Q: The target is the medium/long-chain acyl-CoA thioesterase YigI: MSDFPIDNPFLESLGVRLTQWRDGYAELLMPIDASKLNRQGVLQGGAIATLLDAAAGYAGIFAASGAPARHAFTLSLTTNYLDKGLGESVTAKGFLERAGRSIFFSRGEAWVDGKLLIASAQGTFKYSRTT

The starting design is an 82-residue minibinder: GKESIIELLEKFVRDPGNESLLEELVEALDEAEEVLTDDDFMMYPSIVRDFIQVVNGNPLNGETYEDVAAQAEYLIEEIRAN

The predicted pose of the binder on its target:
Amino acid sequence: MSDFPIDNPFLESLGVRLTQWRDGYAELLMPIDASKLNRQGVLQGGAIATLLDAAAGYAGIFAASGAPARHAFTLSLTTNYLDKGLGESVTAKGFLERAGRSIFFSRGEAWVDGKLLIASAQGTFKYSRTT
Amino acid sequence: GKESIIELLEKFVRDPGNESLLEELVEALDEAEEVLTDDDFMMYPSIVRDFIQVVNGNPLNGETYEDVAAQAEYLIEEIRAN
Repeated sequence: MSDFPIDNPFLESLGVRLTQWRDGYAELLMPIDASKLNRQGVLQGGAIATLLDAAAGYAGIFAASGAPARHAFTLSLTTNYLDKGLGESVTAKGFLERAGRSIFFSRGEAWVDGKLLIASAQGTFKYSRTT
Repeated sequence: GKESIIELLEKFVRDPGNESLLEELVEALDEAEEVLTDDDFMMYPSIVRDFIQVVNGNPLNGETYEDVAAQAEYLIEEIRAN
């Protein structure tokens, strides 16, 4: 499987890959390395929130082949931290739940090593205007 | 205008288990953004989000339809107060 391009320097700096992307769904993979850990050796909540924000946002902006590319920015993101981020990688799954004409609602889940759900999020996003 | 947003929210408050209102609330997002103050509009998408969560059976903090309706009732009061 080929990754999709990420045109986002911040996500690239975290080693994030967009591994699945289809209508209403996105999946991101981020390695857990020392730069992302808190003083207790656990994945920083901020890194998890970043990944959930990206996954939830990508889920709402998928454009079918031949359709214009879409972009969005976050209006709000609420994260619940459910377990410790201990492992080698995090998979974030983004799900589009509802879309209006200009605002969409997505949720996200963050899974360590594909097995343990460590956080969930609910987000509200706005499609940005293209040129 | 503001009156149509209030009427829609009042429908939800009177029948908070009516999931069909969700589509109407989503469709009214653009009008709400246009006619509500910025402060009031910060609350409207949150109500829609929470309603989606309850409809999907996976509320973030165990919110019920009645909890979302209480948020809607508060927003109605804010809209009327400007």

Where is the site?

A: It covers the target's strands around L75–N80, E97–R107 and S120–K126, including the G100–S102 loop. Residues named with lower numbers are the binder's. All structures and binding effects here are computed, not measured. The start is our first baseline, and a variant replaces the baseline only by ranking better.

Q: What does D to F at position 30 do?

A: It ranks worse. This replacement trades an acid in helix 2 for an aromatic ring, but neither design docks reliably, so contacts cannot explain the result.

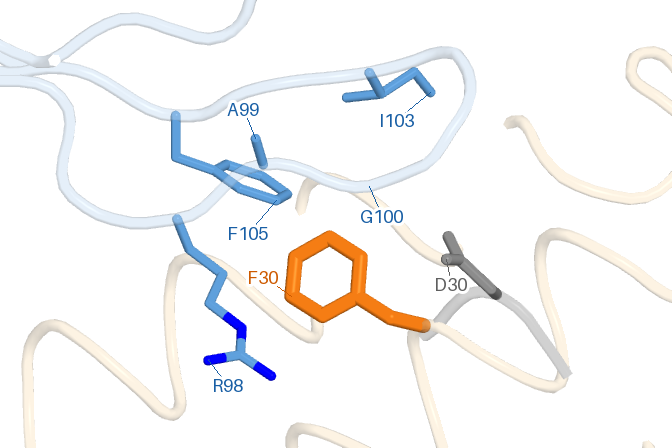
D to F at 30 near R98, I103 and F105, with the old binder overlaid on the new pose, the old side chain gray, the new orange and target residues blue. In every panel, a dashed line is a polar contact in that particular model; the text counts only contacts that most of the models share.

Q: What about E to D at 23 with V to I at 26?

A: The pair is predicted to improve binding and becomes the baseline. A defined pose emerges, with I26 in helix 2 resting against R98 and D23 just grazing it. Isoleucine may cover more of the arginine's hydrocarbon stem, though either replacement could be responsible.

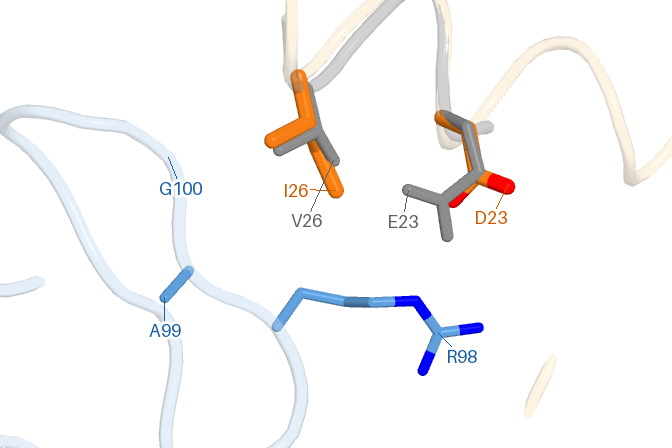
E to D at 23 and V to I at 26, near R98, A99 and G100.

Q: Next, D to Y at 30 and R to H at 49?

A: The modelled interaction gets much weaker. D30 had a salt bridge to R101 and a hydrogen bond to S102, while R49 in helix 3 lay against F105. The pose now becomes uncertain, perhaps because tyrosine cannot supply that negative charge.

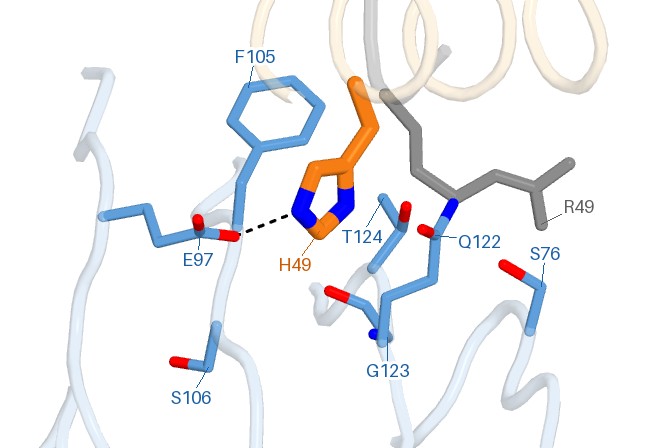
R to H at 49, near F105, Q122 and T124.

Q: How do E to I at 33 and F to V at 41 fare?

A: They rank far worse, and the binder no longer settles on the site. Isoleucine cannot keep E33's salt bridge from helix 2 to K126, and valine has less reach than F41, which met I103 from helix 3.

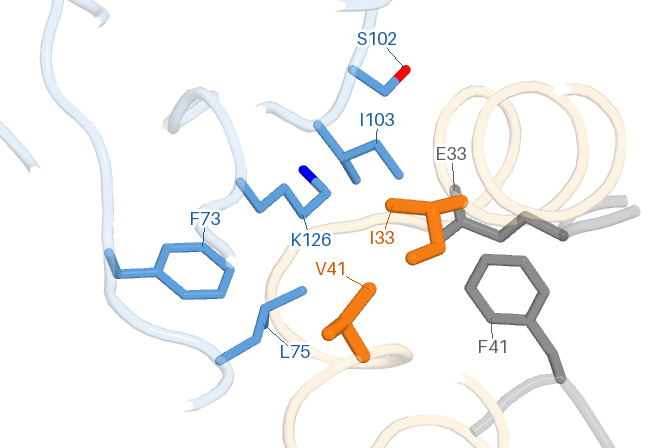
E to I at 33 and F to V at 41, near L75, I103 and K126.

Q: And E to I at 33 with F to L at 41?

A: This is predicted to be deleterious too, though less severely, and again gives no dependable pose. Only position 41 differs from the previous round, suggesting that leucine replaces the ring's bulk better than valine does.

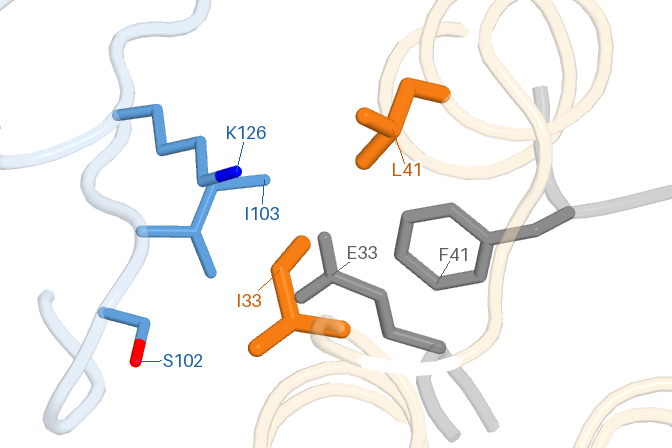
E to I at 33 and F to L at 41, near S102, I103 and K126.

Q: What happens with P to L at 45?

A: The modelled interaction gets stronger, and this is the new baseline. Proline in helix 3 only brushed I103, F105 and T124, whereas leucine sits against L75, F105 and T124. It probably fills this largely hydrophobic patch better. Elsewhere, E19 gains a salt bridge to R98, while F41 slips off I103.

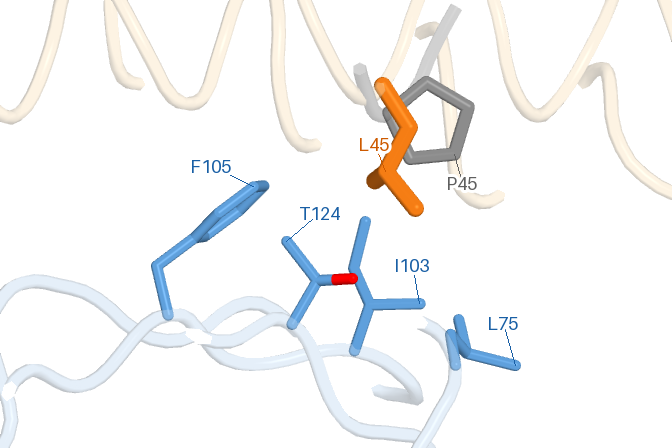
P to L at 45, near L75, I103, F105 and T124.

Q: What of E to H at 33 and L to W at 45?

A: They are predicted to impair binding severely, leaving the placement unresolved. Histidine removes the acid facing K126, and tryptophan may be too bulky for the space leucine filled.

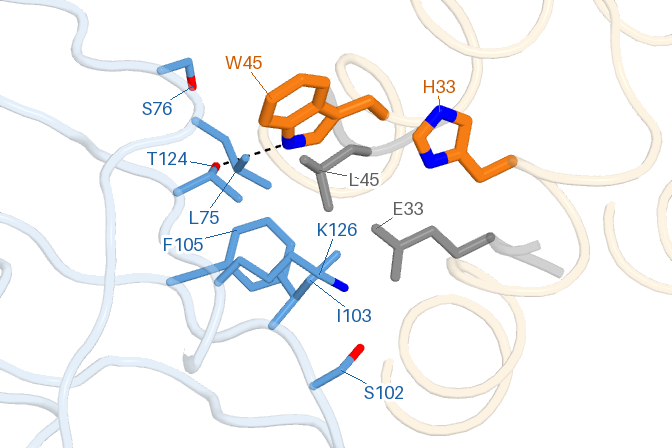
E to H at 33 and L to W at 45, near L75, F105 and K126.

Q: Suppose E goes to Q at 33 and V to P at 48?

A: That ranks worse. Q33 hydrogen-bonds to S102 and K126 but cannot form the salt bridge. P48 touches F105 as valine did, yet proline may distort helix 3, and L45 loses L75. Either could account for the decline.

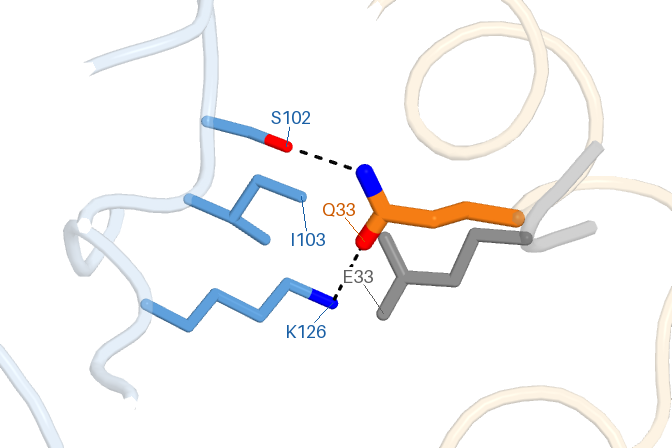
E to Q at 33, near S102, I103 and K126.

Q: And Q to R at 53?

A: It is predicted to be deleterious. Both side chains lie against Q122 from helix 3, but the binder's loop residue L60 now loses Q122 and its backbone hydrogen bond to N80. The longer arginine may displace that loop, outweighing a new R49 hydrogen bond to T78.

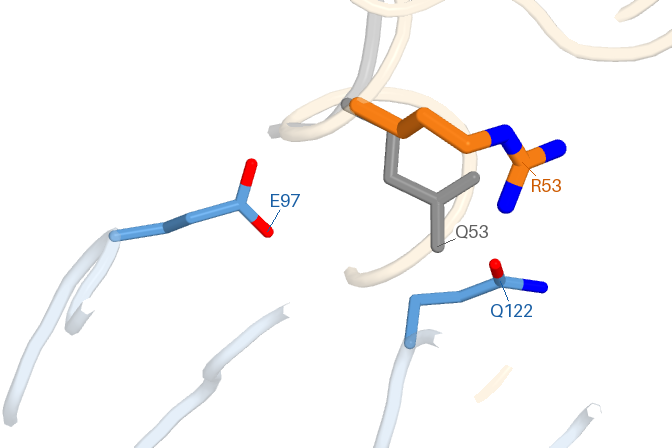
Q to R at 53, near E97 and Q122.

Q: What follows from E to K at 19 and L to F at 22?

A: The modelled interaction gets weaker. In helix 2, E19 paired with R98, whereas K19 finds no lasting partner. F22 leans on R98 as leucine did. Reversing the charge beside an arginine is a plausible cause, though not an isolated one.

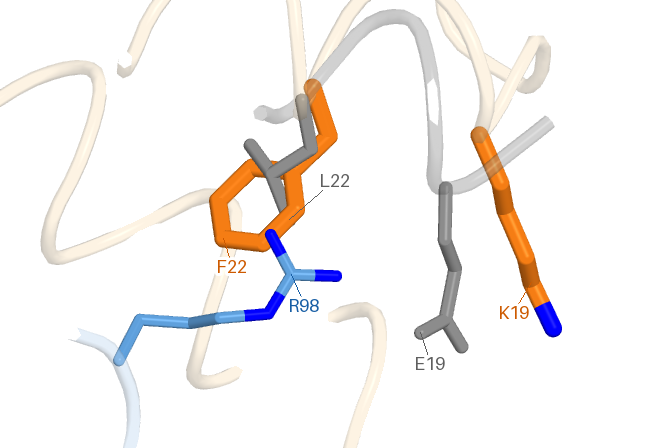
E to K at 19 and L to F at 22, beside R98.

Q: How about D to I at 23 and E to P at 27?

A: They rank far worse. D23 had a salt bridge to R98, and E27 only skimmed R101. Neither new residue holds on to the target, and E19 and L22 also lose their links to R98. Both the missing acid and a proline within helix 2 could contribute.

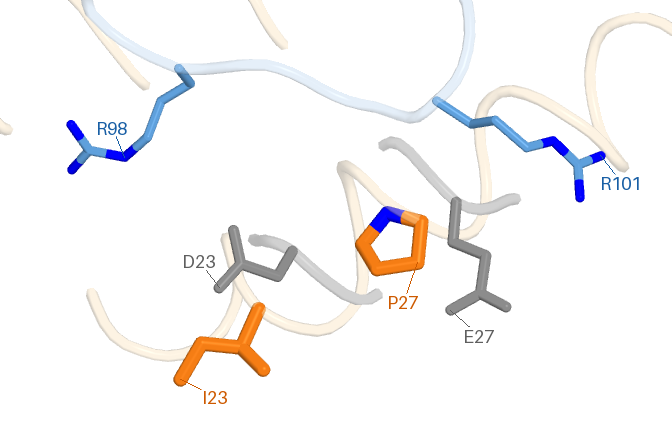
D to I at 23 and E to P at 27, near R98 and R101.

Q: What do F to W at 41 and L to M at 60 give?

A: They are predicted to be beneficial and enter the baseline. F41 scarcely reached L75 and I103, while the larger W41 rests on I103. M60 keeps leucine's contacts with T78, N80 and Q122, but drops A121 and the backbone hydrogen bond. That hints at the tryptophan as the gain, without proving it.

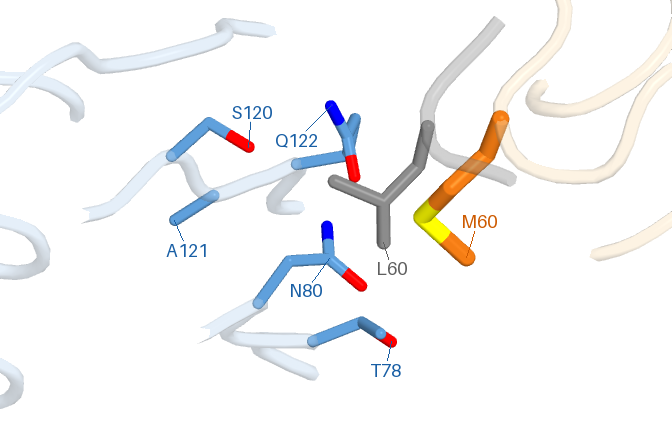
L to M at 60, near T78, N80 and Q122.

Q: Then L to I at 29 and I to T at 52?

A: This round ranks better and is carried forward. I29 in helix 2 retains leucine's contacts with I103 and F105. In helix 3, I52 touched E97, R98 and F105, while T52 touches only E97, which Q53 now hydrogen-bonds. A smaller, polar residue may suit that acidic neighbour, but the replacements are not separated.

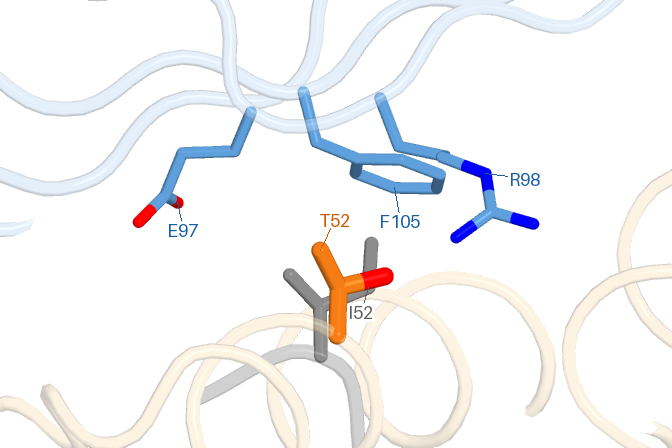
I to T at 52, near E97, R98 and F105.

Q: And I to M at 26 with Q to S at 53?

A: The pair is predicted to improve binding and becomes the baseline. Where isoleucine met only R98, flexible methionine also reaches A99 and F105. S53 keeps glutamine's hydrogen bond to Q122 but gives up E97, which N56 now hydrogen-bonds. Wider packing and reduced crowding may both help.

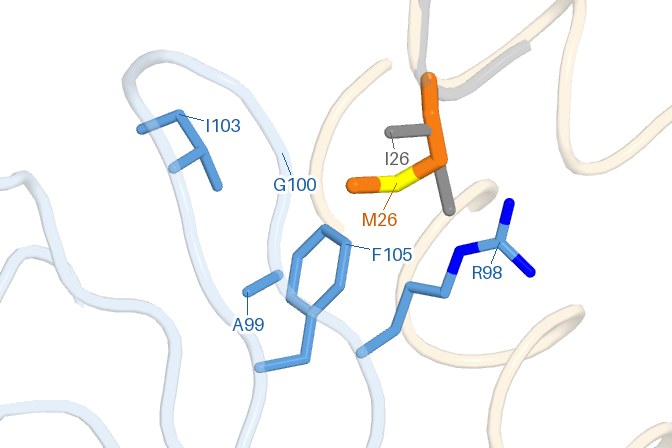
I to M at 26, near R98, A99 and F105.

Q: What about L to R at 22 and R to A at 49?

A: They are predicted to be strongly deleterious. R22 still lies along R98 but brings positive charges together, which probably costs more than neutral leucine did. A49 keeps F105 but falls short of Q122, which arginine reached.

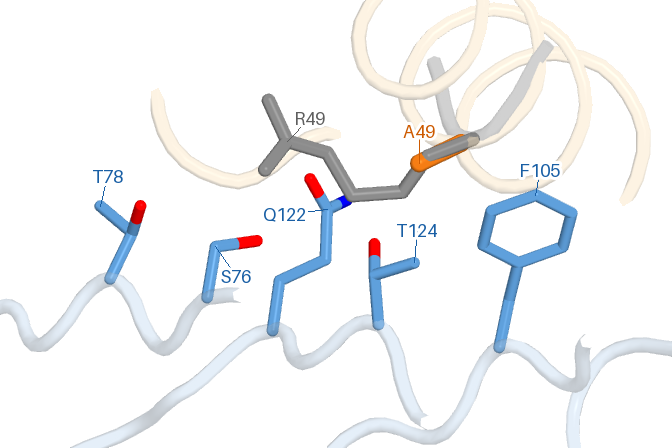
R to A at 49, near F105 and Q122.

Q: How do L to Y at 45 and M to P at 60 compare?

A: The modelled interaction gets far weaker. Y45 keeps T124 and exchanges I103 for L75. M60 spanned T78, T79, N80, A121 and Q122, but proline retains only Q122, and N61 loses its hydrogen bond to N80. A loosened loop is a likely contributor.

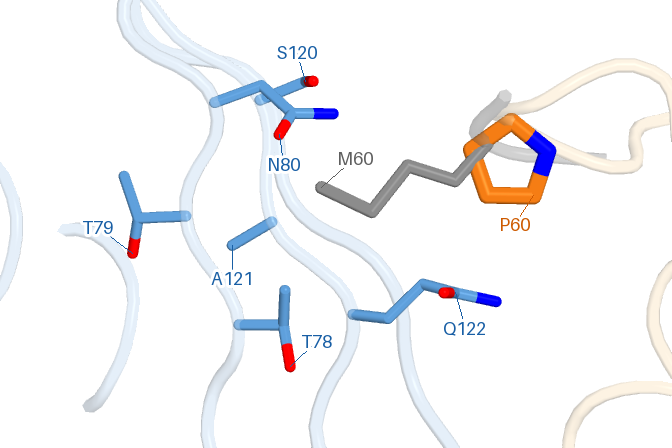
M to P at 60, near T78, N80, A121 and Q122.

Q: And N to E at 58 with M to H at 60?

A: They rank far worse. In the loop, E58 turns asparagine's contact with R107 into a salt bridge, and H60 hydrogen-bonds to E97. Yet of methionine's partners only Q122 remains, and the hydrogen bonds from S53, N56 and N61 disappear. The new polar contacts apparently cannot make up for those losses.

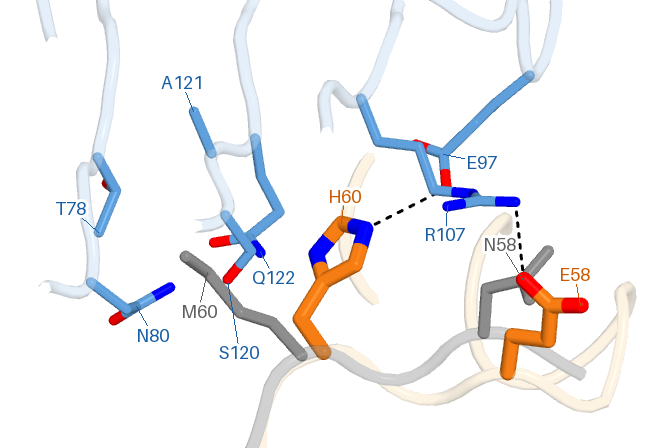
N to E at 58 and M to H at 60, near N80, E97, R107 and Q122.

Q: Which design is best overall?

A: The one completed by M26 and S53, which also carries D23, I29, W41, L45, T52 and M60. It ranks far better than the start and has a confidently predicted interface: GKESIIELLEKFVRDPGNESLLDELMEAIDEAEEVLTDDDWMMYLSIVRDFTSVVNGNPMNGETYEDVAAQAEYLIEEIRAN

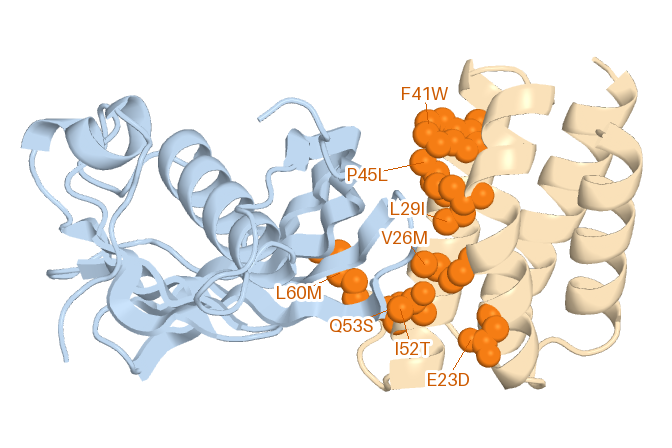
The final complex, with the target pale blue, the binder pale orange and side chains that differ from the start as orange spheres.

Q: What does this target want from a binder?

A: The predictions favor acids along helix 2, with D23 facing R98, D30 facing R101 and E33 facing K126. They also favor hydrophobic side chains: L22 on R98, M26, I29 and V48 around I103 and F105, large W41 with M42 by L75, and medium-sized L45 against I103 and T124.

R49 supplies reach to F105 and Q122, while compact, polar T52, S53 and N56 suit E97 and Q122. In the loop, flexible, nonpolar M60 spans T78–N80, A121 and Q122, with N61 hydrogen-bonding to N80.

The predictions argue against arginine at 53. With less certainty, since these replacements came in pairs, they also disfavor removing the acids, positive charges near R98, prolines within helices, aromatics at 45, and proline or histidine at 60.